Target, a phage protein from Liquorilactobacillus hordei (possibly one domain of it): MTQNKLTDLNNHLFAELERLGDEGLAGAELAEEINRADAISNIASNVVENANLALKAAIAYDKREGADMRLPGMLETTQDSDSK

Starting design, a 94-residue minibinder: DDAELARLIVLYKLAIRLLEALIVELAIAIFEGEVDDDEKEEEIETIIMAIALIDYLKDAIEAFKNGKITDKAVREHLREIRSLVREVREVYNQ

Here is the predicted structure of the unmutated complex.
């Protein structure tokens, strides 16, 4: 469900950017919103990093299956098949 | 002022997260074959631009933390980030 999580994250990010970008926000309310925004940024970083890792894993897996030649598999099958 | 600088830094951090999420979403769409060749090329260009923007924003954050900036510069950067967010929203809507 990586895409659903990113969509929800994007909505939270846009909302926080709008709140924090309000020039009328000042004083204690600004300080509180900065803390909230920093927490949201940290959570967002984790969500994006996990999604990126999942994508990289999927791409790497697809390259192994989609590539005609995978050097270790092709060469080692002919040479190491009886080493058990 | 310290509070306005802190606001600017955190706005830049949030914008970076938004751009990172955009990159991943576009990459997923390309990888899964959900887009035709013309759309794919457009999305790749968007990814490249987003990467450059992230690098720019990260460098700006470091400059903000290490340098003294004027109130005028802070207001200018606030306008710039607002414009950037609007552009990113437009990409998501397309």
């Amino acid at each position: 469900m990586t895409q659903n999580k990113l969509t929800d994250l994007n909505n939270h990010l846009f909302a926080e950017l709008e709140r924090l970008g309000d020039e009328g926000l000042a004083g204690a309310e600004l300080a509180e919103e900065i803390n909230r925004a920093d927490a949201i940024s940290n959570i967002a970083s984790n969500v994006v990093e996990n999604a990126n890792l999942a994508l990289k894993a999927a791409i790497a897996y697809d390259k192994r299956e989609g590539a005609d030649m995978r050097l270790p598999g092709m060469l080692e099958t002919t040479q190491d098949s009886d080493s058990k | 002022d310290d509070a306005e600088l802190a606001r600017l830094i955190v706005l830049y951090k949030l914008a970076i997260r938004l751009l990172e999420a955009l990159i991943v979403e576009l990459a997923i769409a390309i990888f899964e074959g959900e887009v035709d060749d013309d759309e794919k090329e457009e999305e790749i260009e968007t990814i490249i631009m987003a990467i450059a923007l992230i690098d720019y924003l990260k460098d700006a954050i470091e400059a903000f933390k290490n340098g003294k900036i004027t109130d005028k510069a802070v207001r200018e950067h606030l306008r710039e980030i607002r414009s950037l967010v609007r552009e990113v929203r437009e990409v998501y809507n397309q």

The site was a largely helical face of the target, running from a hydrophobic stretch at L55 and I59, past N10 and F14, to a loop around D22. The binder laid helix 1 along it, with helix 3 alongside. Every structure and binding outcome described here was computed, and none was measured. Each candidate was made from the template, the best design up to that point, and compared with it.

A6G/R7E was computed to be negative for binding. Binder R7 had hydrogen bonded to the backbone of target L20, D22 and L25, whereas glutamate only lay against target L30 and I34. Glycine kept little of A6's contact with target I34, and binder R82 lost its hydrogen bond to the target G21 backbone. The template was kept.

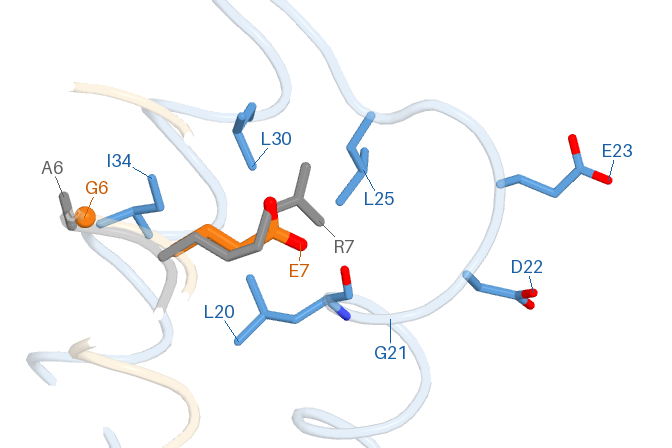
A6G/R7E near target L20, D22, L25, L30 and I34, with old side chains in gray, new ones in orange and target residues in blue. In every panel, a dashed line is a polar contact in that particular model; the text follows the consensus of the predictions, so the two can differ.

With R7M/R82P, predicted binding was severely compromised. Methionine covered target L20, L30 and I34 but could not replace R7's hydrogen bonds. Proline gave up binder R82's bond to target G21 and its salt bridge to target E23, and may also have distorted helix 3. Both arginines at the loop went together, so neither could be assigned the whole loss.

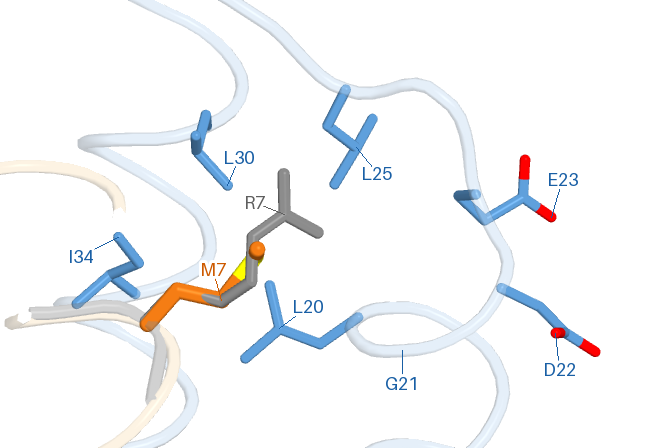
R7M beside target L20, D22, L25, L30 and I34.

Swapping in E4Y left the binder weaker in the prediction. E4, on helix 1, had only grazed target L30, and tyrosine found no lasting contact. Binder R7 lost its bond to the target L25 backbone, so the cost may have been indirect.

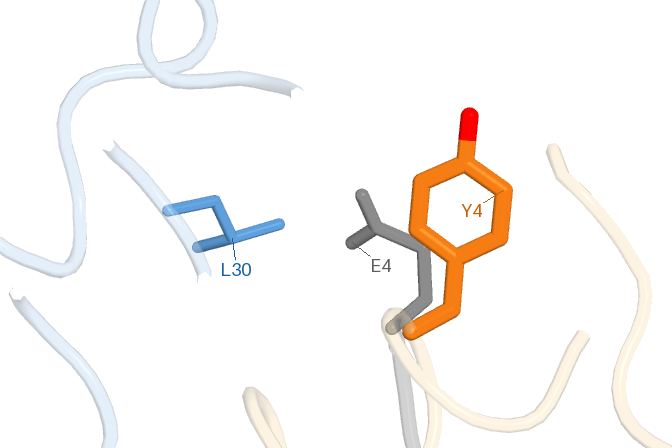
E4Y with target L30.

Relative to the template, L11K/L18G made the modelled interaction weaker. Both leucines sat on helix 1. Lysine still reached target L17 and L20 but no longer G21, while glycine traded packing against target L13 and F14 for a backbone hydrogen bond to target N10. New contacts with target Q3 and T7 did not compensate. A charge among leucines and a glycine within a helix were both plausible causes.

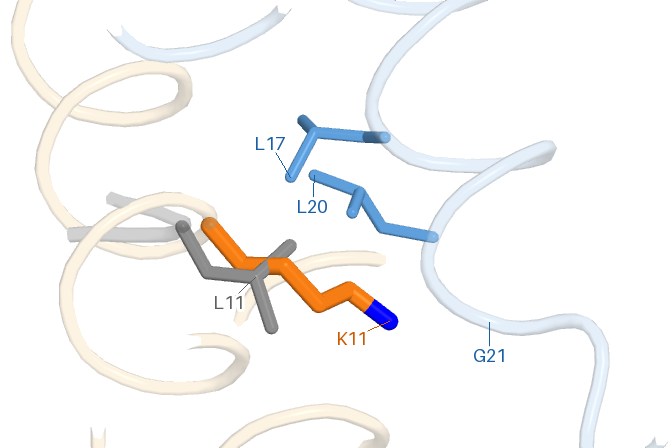
L11K with target L17, L20 and G21.

Predicted binding after E20K was about unchanged. Binder E20 had rested on target V48, and lysine instead met the target's C-terminal region, touching T78 and hydrogen bonding to the Q79 backbone. Neighbouring binder residues also picked up contacts there, but the salt bridge from binder K13 to target D38 disappeared. Gains and losses perhaps cancelled, and the substitution was not kept.

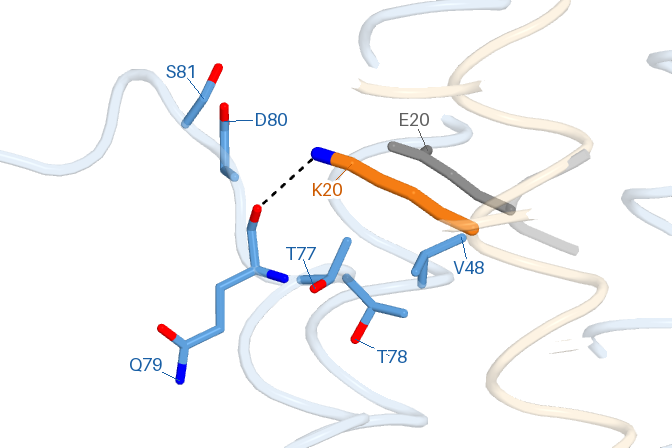
E20K with target V48, T78 and Q79.

Computed affinity following R7E alone decreased. The bonds to the target's backbone at L20, D22 and L25 vanished again, and binder R82 lost its hold on target G21 and E23. This substitution was therefore costly even without A6G. Arginine can donate hydrogen bonds to several backbone carbonyls, whereas glutamate cannot and probably also sat poorly near the acidic loop.

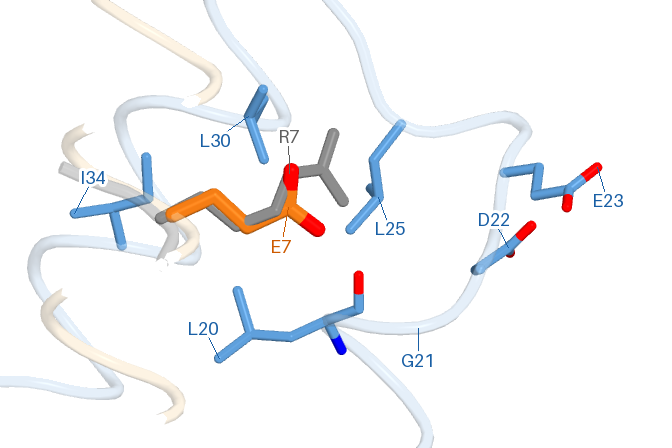
R7E beside target L20, D22, E23, L25 and L30.

E20R/A27V came out negative for computed binding. Arginine hardly reached target V48, while valine, further along helix 1, firmed up alanine's marginal contact with target L55. Binder R17 lost its packing and one hydrogen bond with target S41, possibly disturbed by a second arginine one turn away, though the two substitutions were not separated.

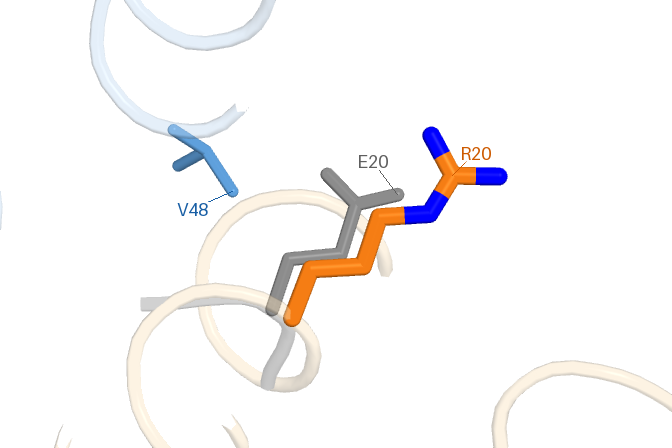
E20R with target V48.

L14Y/A27P was predicted to compromise binding severely. No reliable bound arrangement emerged, so the new contacts could not be read. Binder L14 had fitted among target E16, L17, A37 and S41, where tyrosine may have been too large, and a proline in place of A27, beside target L55, could have kinked helix 1.

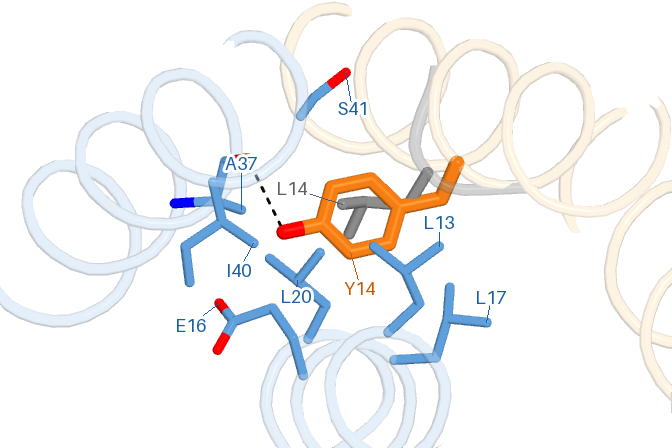
L14Y with target E16, L17, A37 and S41.

Swapping in R17V gave a binder expected to be about as good as the template. Valine stayed against target A44 and S45 but shed arginine's contact with target L13 and its hydrogen bonds to target S41. Those bonds apparently counted for less than R7's bonds to the loop. R17 stayed in the template.

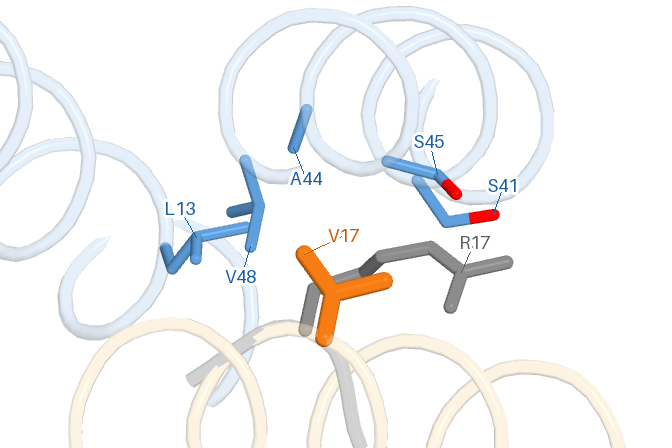
R17V with target L13, S41, A44 and S45.

E25S/Y92F made the predicted interaction neither clearly stronger nor weaker. Binder E25 on helix 1 and Y92 on helix 3 both lost hydrogen bonds to target N10. Serine scarcely reached target L6, while phenylalanine preserved the ring's packing against target N10 and F14. The two bonds seemed dispensable, and the pair was not adopted.

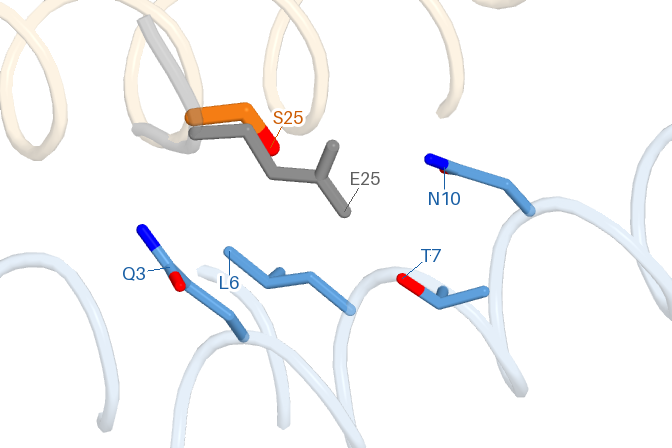
E25S with target Q3, L6, T7 and N10.

Modelled binding after R89K was essentially unchanged, so the template stood. On helix 3, lysine maintained the contact with target F14 without arginine's salt bridge to target E18, suggesting that this ion pair added little.

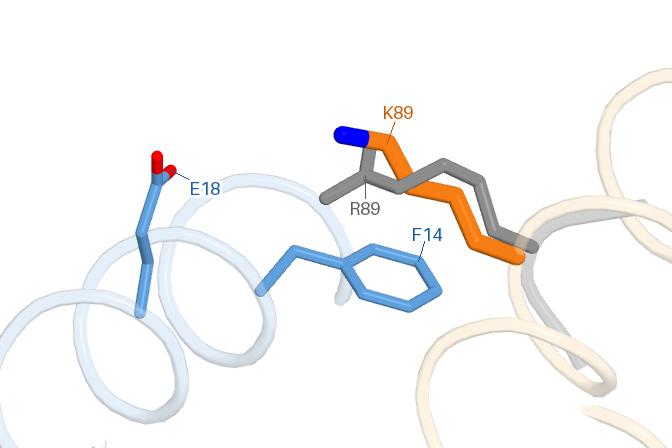
R89K with target F14 and E18.

Predicted affinity following A21S/A27E increased. Binder A21 had only brushed target L6, N10 and V48, and serine supplied a hydroxyl that hydrogen bonded to N10 with little added bulk. E27 reached target L55 more fully than alanine had, presumably through its methylene groups, and binder L18 gained contact with target N10. Neither substitution was tested alone, and the pair became the new template.

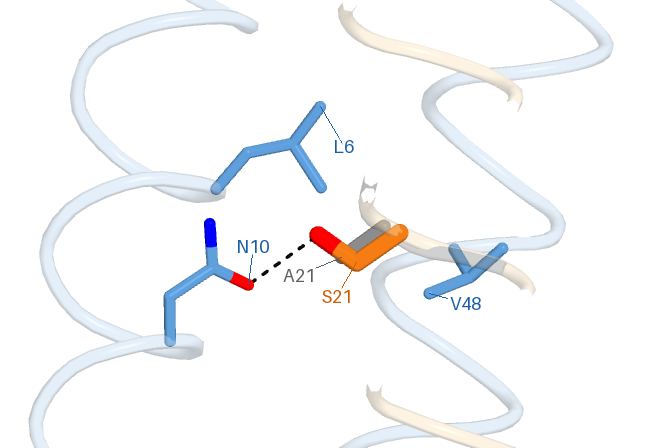
A21S with target L6, N10 and V48.

V10A/R89L was computed to be flat for binding and was not kept. Alanine loosened binder V10's packing against target L20 and A37, and binder K13 lost its salt bridge to target D38. Leucine, like lysine before it, stayed on target F14 with no bridge to target E18, consistent with position 89 serving mainly as a packing surface.

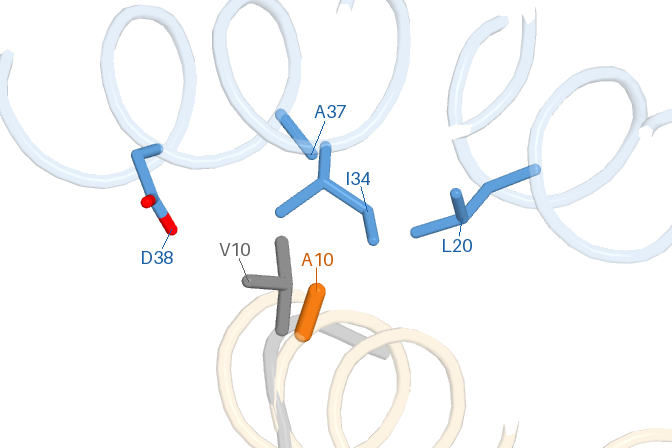
V10A with target L20, I34, A37 and D38.

With L18F/E27D, binding was expected to suffer. Phenylalanine retained target N10 and F14 but lost L13, perhaps because a rigid ring fitted less well than leucine. Aspartate still touched target L55, though it is shorter than glutamate and less suited to a helix. The contacts did not settle which mattered more.

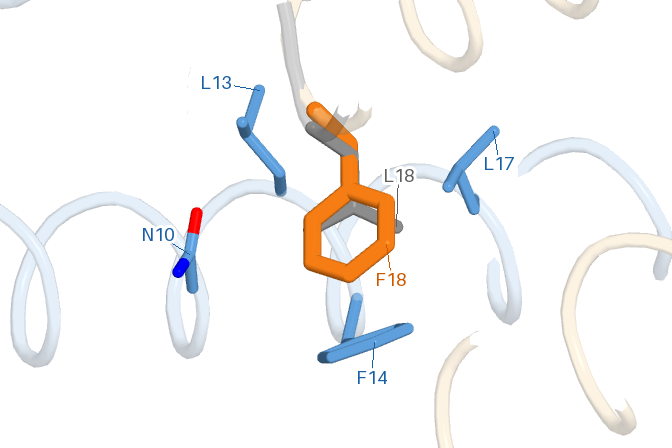
L18F with target N10, L13, F14 and L17.

Swapping in R82N/R89N left a weaker predicted binder. Binder N82 lost the hydrogen bond to target G21 and the salt bridge to target E23, while N89 kept target F14 but not E18. Since lysine and leucine had been tolerated at 89, position 82 was the likelier cause, although asparagine at 89 was never tested alone.

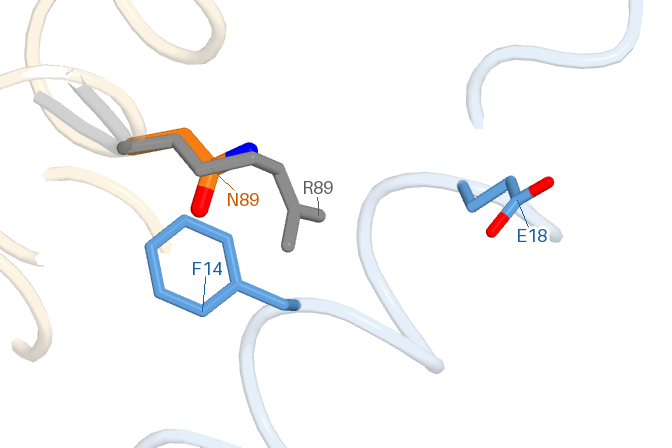
R89N with target F14 and E18.

Relative to the template, E25L made the modelled interaction stronger, and it was carried forward. Leucine gave up glutamate's hydrogen bond to target N10, kept the contact with target L6 and added one with target Q3. Binder A6 also regained its packing on target I34. Serine, tried with Y92F on the earlier template, had removed the same charge without benefit, so the gain probably came from leucine's nonpolar bulk.

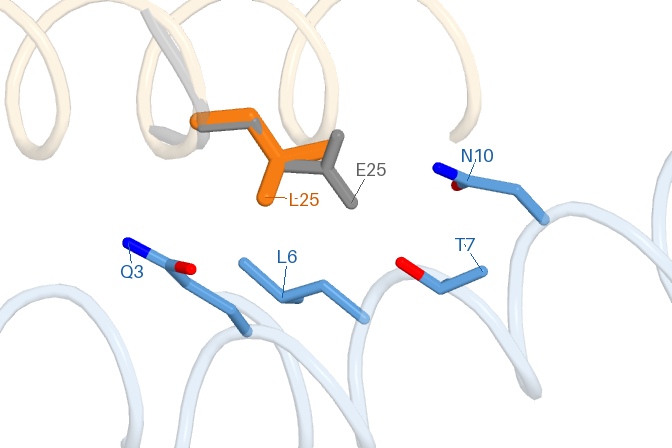
E25L with target Q3, L6, T7 and N10.

The best design carried A21S/E25L/A27E, was predicted to bind better than the start, and had a confidently modelled interface.

Final sequence: DDAELARLIVLYKLAIRLLESLIVLLEIAIFEGEVDDDEKEEEIETIIMAIALIDYLKDAIEAFKNGKITDKAVREHLREIRSLVREVREVYNQ

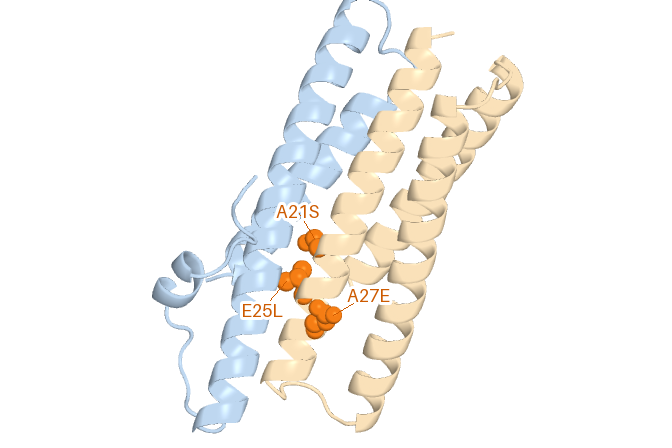
The whole final complex, with the target in pale blue, the binder in pale orange and the side chains that differ from the start as orange spheres.

Overall, the predictions favored an unbroken helix 1 with arginine at binder position 7, bonding to the target's backbone at L20, D22 and L25, probably supported by R82 at target G21 and E23. They favored keeping binder L11, L14 and L18 against target L13, F14, L17 and L20, although these leucines were only changed in paired substitutions. Further along, they favored leucine at 25 against target Q3 and L6, and the combination of a small hydroxyl at 21 for target N10 with glutamate at 27 on target L55. Binder V24, I28, F31 and V85 supplied further hydrophobic packing but were never varied. Binder positions 10, 17, 89 and 92 accepted the nonpolar replacements tried, and the salt bridges to target E18 and D38 appeared optional. The predictions argued against an acid at 7, tyrosine at 4 and the loss of R82, and, less directly, against proline or glycine within the contact helices and aromatic rings at 14 or 18.